# Reshaping a nanobody interface with an Hsp90 activator homologue

The target is an Activator of Hsp90 ATPase homologue 1/2-like C-terminal domain-containing protein from Pseudonocardiaceae.

Target sequence: MVDTSRKLQASKVIGAPADKIFELLSDPKRHADLDDAGMLRGPEGDAPPIGGIGQVFTMNMHQDALGDYRMVNTVTAYQPASRIGWAPAMDPTCDLASKLGDMDASGHTFTYDLAEEDGGTRVTQTYEWMSVHDEEFLKLFPVVSEKDLNATLDKIESAVS

Starting nanobody, numbered sequentially along the chain: QVQLQESGGGLVQPGGSLRLSCAASGFTVGDSYMSWVRQAPGEGREWVSVIQAGSGNTYYVDSVKGRFTIARDNVKNTLYLLMDSLKSDDTAVYYCAKLIGSSMGGFGFYWGQGTQVTVSS

Structure prediction before any mutation:
């Protein structure tokens, strides 16, 4: 059994095939459309579709209190049409020390599991922070709530409809 | 329309006490991760305390541990920082912050305009 003290999940059955949902999630250029918090500004560079574990895609971000910054995402899970996920980390070259201190904002993951069912695809988003080592950053978990995870699932449904 | 209004700062002598308040609107403080952040002149912001959504578990940086207490009142929708045994090193603008996460991987905050705490003899 996986330790659930550092994990949150949300799940929804979406009326679309798993491969269409997977294609959406595999495209960093589409991720801003899924962000209910309104922070994502699109990937940096050409941002090819996610194709495997270890691939890196950098996402331009904006939030009024922080200004512009970047999240460097490393793919941590990839199984076509069934599983995809990544580990965001704050780009250390951004000048955020004046606002965040020396916090190392890394070690958490978002993972989607897709299982086809009668009437659609069950999409489960899992938010984990078992590998967060920075003591100040760890105290912020889970800043993303189950309600926030459900809002993203709703955005996914809208995007594949 | 998240709004945060800090108050309660002022001039105090070393060893003194202050209570900072943060009146919140547009959300419920008990459902959010809340923090007190301070910024001294010429320095970066230091995240001095956090209170977790729901559970109310708290965290403090070592420099204030045992001296500062973060608390919330969900009825008044207000966050507090109780500061005892103040030192000159505690002189800063103190901000109340609501933490935001993006389930697509981002991180952010709302914070108010801050309240000045000055510890000087």
């Amino acid at each position: 059994m996986v330790d659930t003290s550092r994990k949150l999940q949300a799940s929804k059955v979406i009326g679309a095939p798993a491969d269409k949902i997977f294609e959406l999630l595999s495209d960093p250029k589409r991720h801003a459309d899924l962000d209910d918090a309104g922070m994502l500004r699109g990937p940096e560079g050409d941002a090819p579709p996610i194709g495997g574990i270890g691939q890196v895609f950098t996402m331009n971000m904006h939030q009024d209190a922080l200004g512009d910054y970047r999240m460097v995402n490393t793919v941590t899970a990839y199984q076509p049409a069934s599983r995809i996920g990544w580990a965001p980390a704050m780009d250390p070259t951004c000048d955020l020390a004046s606002k965040l201190g020396d916090m190392d904002a890394s070690g958490h993951t978002f993972t989607y599991d897709l299982a086809e069912e009668d009437g659609g695809t069950r999409v489960t988003q899992t938010y984990e922070w078992m590998s967060v080592h920075d003591e100040e950053f760890l105290k912020l978990f889970p800043v993303v709530s189950e309600k926030d995870l459900n809002a993203t699932l709703d955005k996914i449904e809208s995007a594949v409809s | 329309q998240v709004q945060l209004q800090e108050s309660g700062g002022g001039l105090v002598q070393p060893g003194g006490s202050l209570r900072l308040s943060c009146a919140a609107s547009g959300f419920t403080v008990g459902d959010s991760y809340m923090s007190w952040v301070r910024q001294a002149p010429g320095e970066g912001r230091e995240w001095v305390s956090v209170i977790q959504a729901g559970s109310g578990n708290t965290y403090y940086v070592d420099s204030v541990k045992g001296r500062f207490t973060i608390a919330r009142d969900n009825v008044k929708n207000t966050l507090y920082l109780l500061m005892d045994s103040l030192k000159s090193d505690d002189t800063a603008v103190y901000y109340c912050a609501k933490l935001i996460g993006s389930s697509m991987g981002g991180f952010g905050f709302y914070w108010g305009q801050g309240t000045q705490v000055t510890v000087s003899s």

All structures and effects on binding here are computed, and none has been tested experimentally.

## CDR3 and its surroundings

Round 1 pairs Y33T in the binder's CDR1 with S103A in CDR3. The bottom line is improved predicted binding. T33 still touches target L140 but gives up tyrosine's contacts with F141 and P142. A103 keeps a backbone hydrogen bond to target Q125 and trades serine's bond to T152 for packing against L149 and T152. A methyl group may suit that helical patch, though neither substitution can be credited alone. Both enter the baseline.

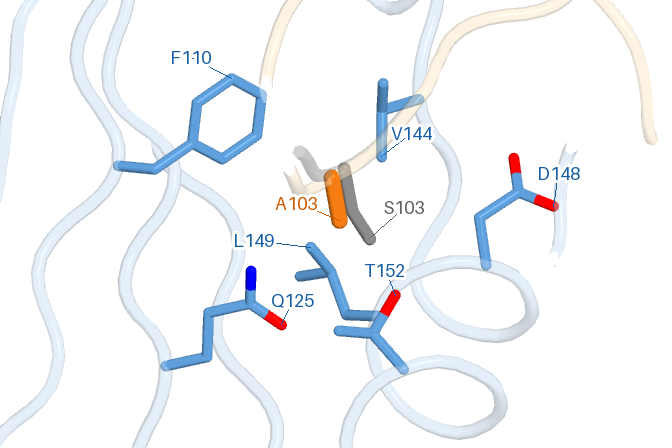
S103A near target Q125, L149 and T152, with the old side chain gray, the new one orange and target residues blue. The close-ups each come from a single predicted structure, whose polar contacts are dashed; a bond that most other predictions lack is treated as absent in the text.

Round 2 changes CDR3 by I100Y, M104L and F109M, and what follows is stronger predicted binding. Y100 retains target M39 and Q63, reaches A37 and adds a hydrogen bond to Q63. L104 occupies methionine's pocket among target H31, L34, D35, L40 and W86, gaining a backbone bond to W86. M109 stays against target L66 and exchanges A65 for L100. Adding hydrogen bonds while preserving nonpolar packing may explain the gain, and all three carry forward.

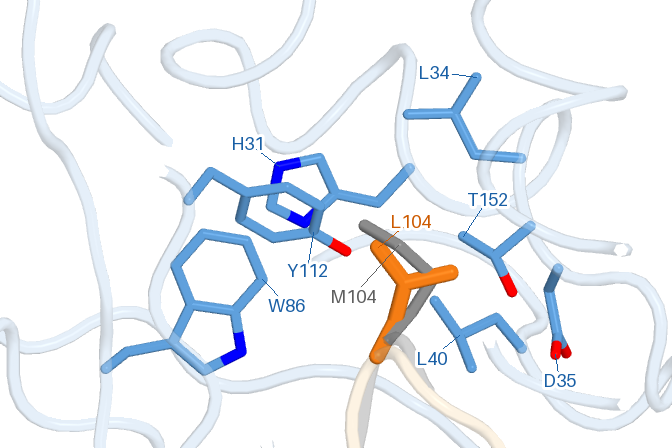
M104L among target H31, L34, D35, L40 and W86.

Round 3, with Y100R, S102G and F107W, is worth a look because it sharply impairs predicted binding. R100 forms salt bridges with target D36 and D148 but leaves M39 and Q63. G102 loses serine's hydrogen bond to target D35, and W107 swaps several of phenylalanine's packing partners. The new charge pairs apparently cannot repay these disruptions, so the baseline stands.

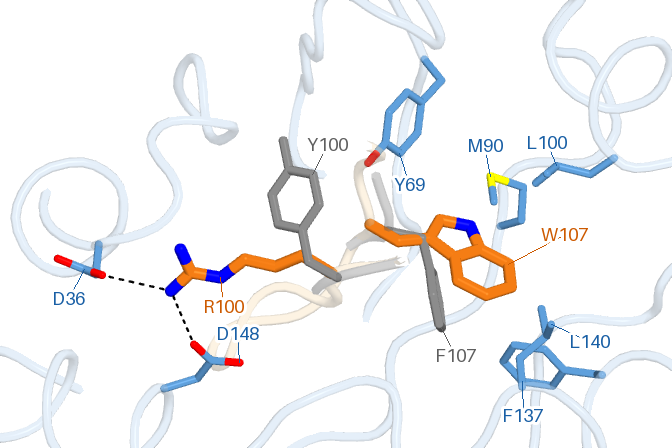
F107W and Y100R with target D36, Y69, M90 and D148.

In round 4, combining Y59W in CDR2 with L104F and G108L appears to weaken modeled binding greatly. W59 meets target K139 as tyrosine does. F104 loses target D35 and the backbone bond to W86, while L108 presses on L66, Y69, M90 and L96 where glycine makes only glancing contact. Binder G101 also loses its backbone bond to target V143, suggesting that the added bulk displaces the loop.

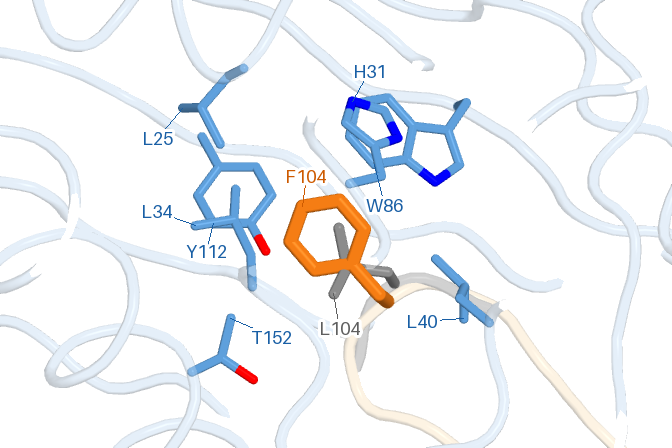
L104F beside target H31, L34, W86 and T152.

With V50T, L104F and G108H in round 5, the binder is predicted to bind far less tightly. The model settles on no reliable arrangement, so new contacts cannot be read. Like the previous round, this one enlarges binder positions 104 and 108, which suggests crowding without identifying a culprit.

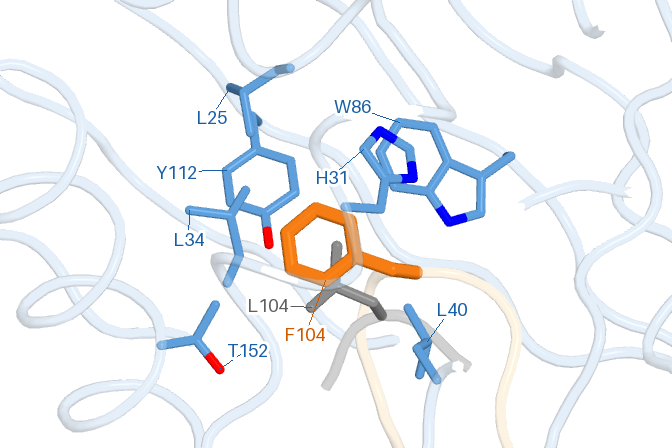
L104F and the site lined by target L34, L40, W86 and Y112.

The bottom line on G101L, in round 6, is much poorer predicted binding. Leucine reaches target H108, F110 and Y127 but forfeits glycine's backbone bond to V143. Next door, binder Y100 lets go of target Q63. Glycine probably permits a close backbone approach that matters more than the extra packing.

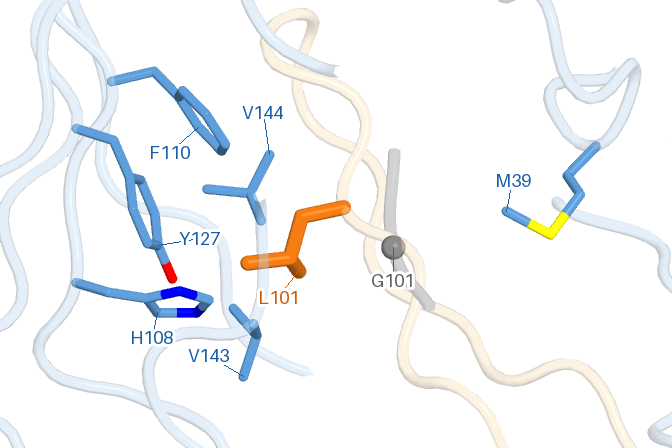
G101L among target H108, F110, Y127 and V143.

## The target's 139–143 stretch and the CDR3 flanks

Round 7 changes CDR2 by A53I, with no net effect on predicted binding. Both side chains rest against target P142, and the larger one finds no additional partner. The baseline keeps alanine.

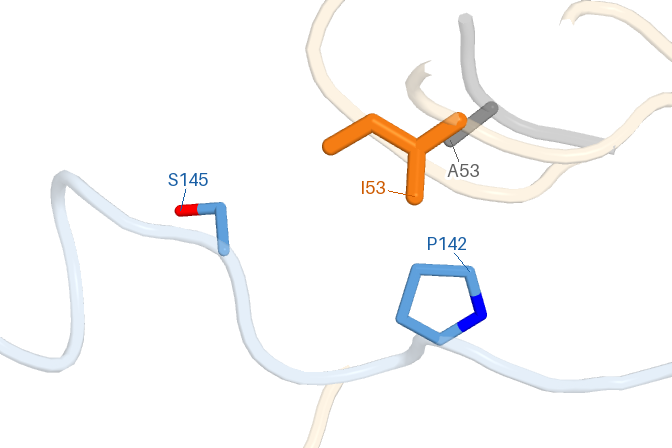
A53I beside target P142 and S145.

Round 8 brings T33M, Q52I and M109E, notable for a steep drop in predicted binding. In the baseline, binder T33 hydrogen-bonds to the target backbone at P142, and Q52 does so at K139 and F141. Binder M109 lies against target L66 and L100. The variant cannot be placed with confidence, so any explanation is tentative: it removes two hydrogen-bonding side chains and puts a charge beside leucines.

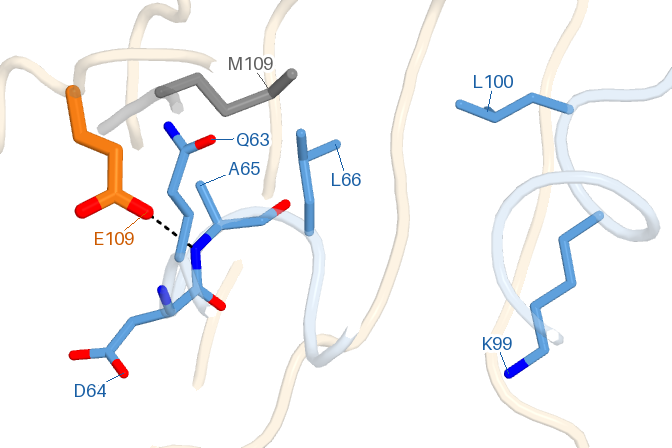
M109E with target Q63, L66 and L100.

In round 9, the set Y100I, F107H and G108F appears to impair modeled binding severely. I100 lacks tyrosine's hydrogen bond to target Q63. H107 bonds to target H108 and Y127 but leaves M71, M90 and F137, while F108 takes up space against L66, Y69, M90 and L100. Binder T33 and Q52 also lose hydrogen bonds, so the disturbance seems to spread beyond CDR3.

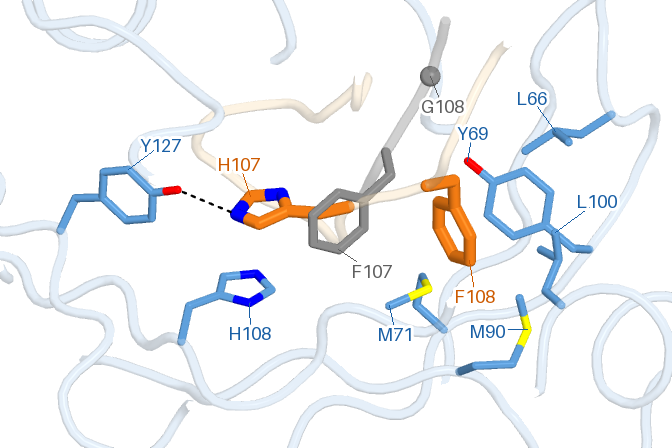
F107H and G108F near target Y69, M90, H108 and Y127.

With Y59P in round 10, the binder is predicted to bind more tightly. Proline touches target K139 just as tyrosine does, and the differences lie elsewhere. Binder Y60 gains a backbone hydrogen bond to K139, binder V50 closes against the same lysine, and binder L99 meets target V143. Proline's constrained backbone may position this segment favorably. P59 joins the baseline.

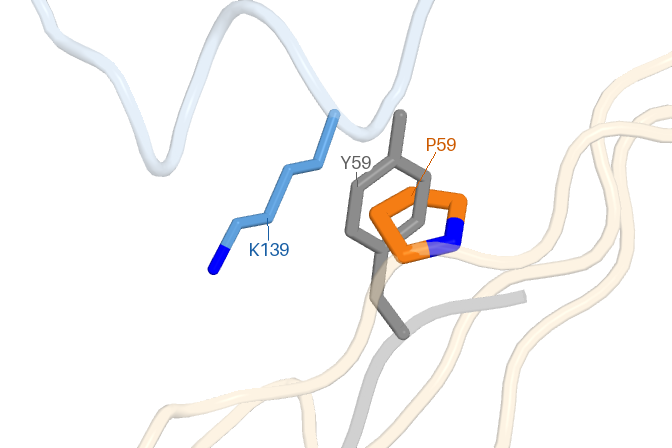
Y59P against target K139.

Round 11 tries S55Y in CDR2, and the upshot is far poorer predicted binding. Serine has no stable partner, and tyrosine only grazes target M1. The contacts do not explain the loss.

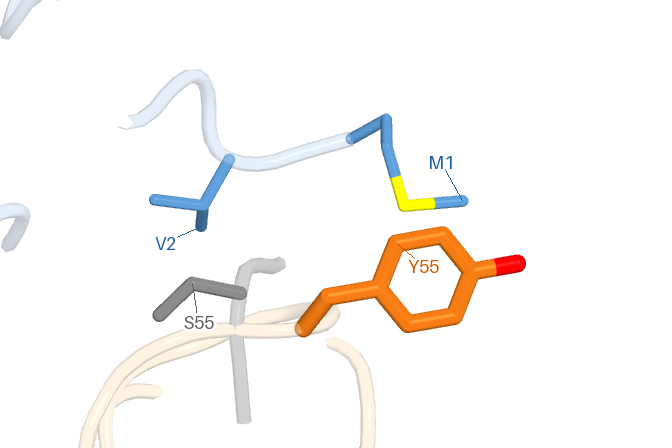
S55Y near target M1 and V2.

Round 12 alters CDR3 by Y100T and S102H, and weaker predicted binding follows. T100 only brushes the target, losing tyrosine's packing and its bond to Q63. H102 replaces the hydrogen bond to target D35 with one to the L34 backbone and adds packing, but binder G101 loses its bond to target V143. The new contacts seem insufficient compensation.

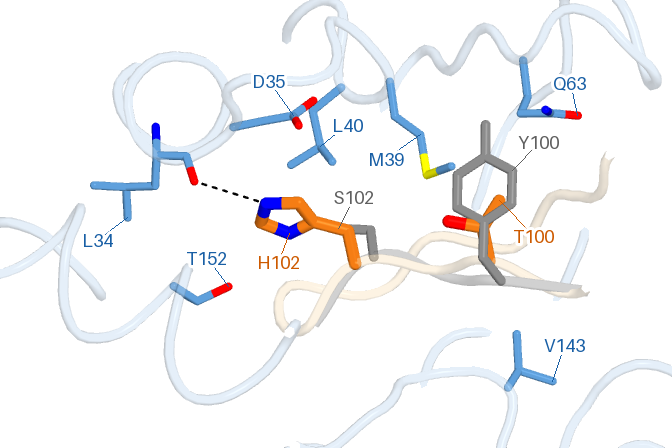
S102H and Y100T with target L34, D35, M39 and Q63.

## CDR2 along the target backbone

Q52F with G108S, in round 13, deserves attention because it greatly reduces predicted binding. No dependable complex emerges. Phenylalanine cannot supply glutamine's hydrogen bond to the target K139 backbone, and serine may restrict CDR3, but their effects cannot be separated.

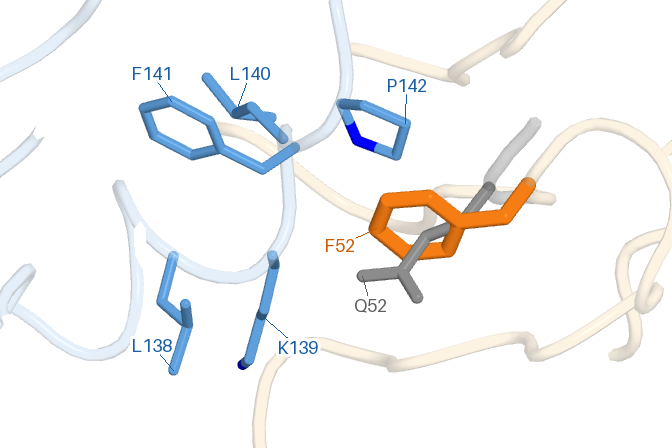
Q52F, laid onto the earlier design's pose, near target K139, F141 and P142.

Q52T alone, in round 14, appears to weaken modeled binding substantially. Threonine touches target P142 but misses the bond to K139, and binder W47 loses its packing against target L100. Polarity alone seems inadequate here. A need for glutamine's reach as well as its amide would also fit the isoleucine and phenylalanine variants.

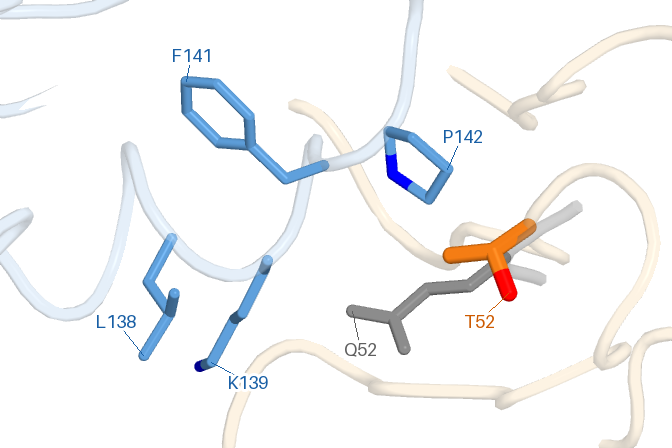
Q52T beside target K139 and P142.

With P59A in round 15, the binder is expected to hold the target far less tightly. Alanine still contacts target K139, yet binder Y60 loses its backbone bond there, and binder W47 loses both packing and a hydrogen bond with target L100. Every residue tried at binder position 59 touches K139, so proline's advantage probably lies in backbone shape.

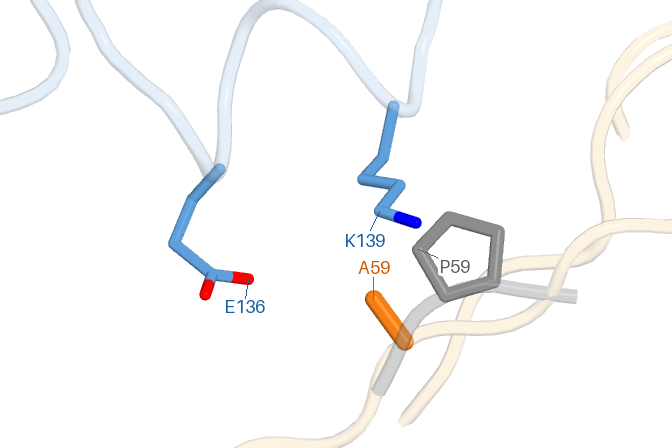
P59A near target E136 and K139.

The verdict on A53K, in round 16, is poorer predicted binding. Lysine keeps target P142, adds V143 and S145, and hydrogen-bonds to the V143 backbone. These gains do not account for the result. Since isoleucine is tolerated, the cost may come from confining a flexible, charged side chain without a salt bridge.

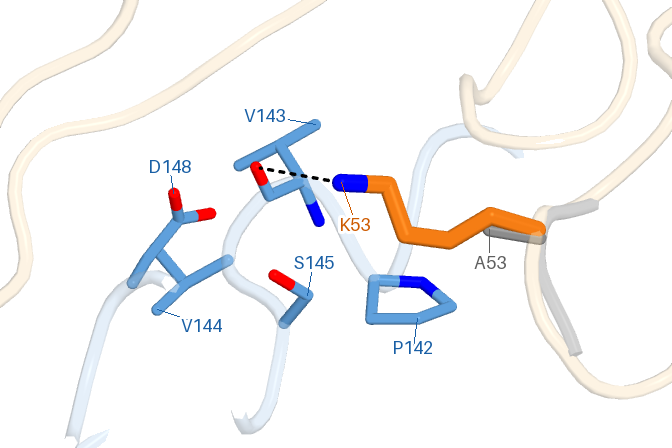
A53K alongside target P142, V143 and S145.

## The CDR3 tip

Round 17 changes the binder by A103L, and a large loss of predicted binding follows. Leucine keeps target T152 and reaches L34, but the backbone bond to Q125 disappears. Binder S102 and L104 also lose their bonds to target D35 and W86. Serine and alanine both preserve the Q125 bond, suggesting that this site needs a small residue.

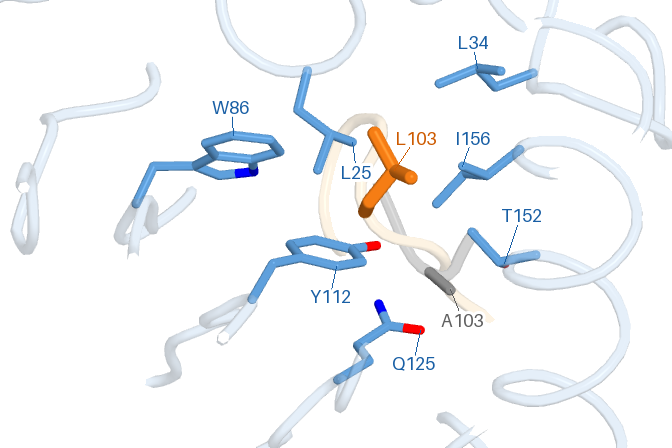
A103L among target L34, W86, Q125 and T152.

## What the target wants from a binder

The best design carries Y33T, Y59P, I100Y, S103A, M104L and F109M. It is predicted to bind far better than the starting nanobody, with a confidently modeled interface.

Final sequence: QVQLQESGGGLVQPGGSLRLSCAASGFTVGDSTMSWVRQAPGEGREWVSVIQAGSGNTPYVDSVKGRFTIARDNVKNTLYLLMDSLKSDDTAVYYCAKLYGSALGGFGMYWGQGTQVTVSS

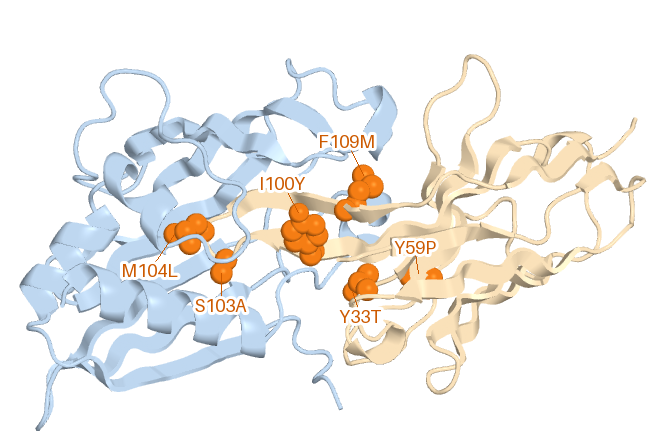
The final complex, with the target pale blue, the binder pale orange and side chains that differ from the start as orange spheres.

The predictions favor a CDR3 that keeps its backbone hydrogen bonds, from binder positions 101, 103, 104, 107 and 109 to target V143, Q125, W86, Y69 and Q63, respectively. That goes with glycine at 101 and a small residue at 103. The favored loop also has tyrosine at 100, serine at 102 for target D35, glycine at 108, and nonpolar L104, F107 and M109, although these preferences rest on combined substitutions.

Along target residues 139–142, the models favor a long hydrogen-bonding glutamine at binder position 52 and a rigid proline at 59, supported by T33 and an uncharged residue at 53. Framework W47 adds a hold on target L100.

The predictions argue against bulk at binder positions 101 and 103, lysine at 53, tyrosine at 55 and, less certainly, larger residues at 104 and 108. Extra packing tends not to pay when it costs the hydrogen bonds that seat the loops.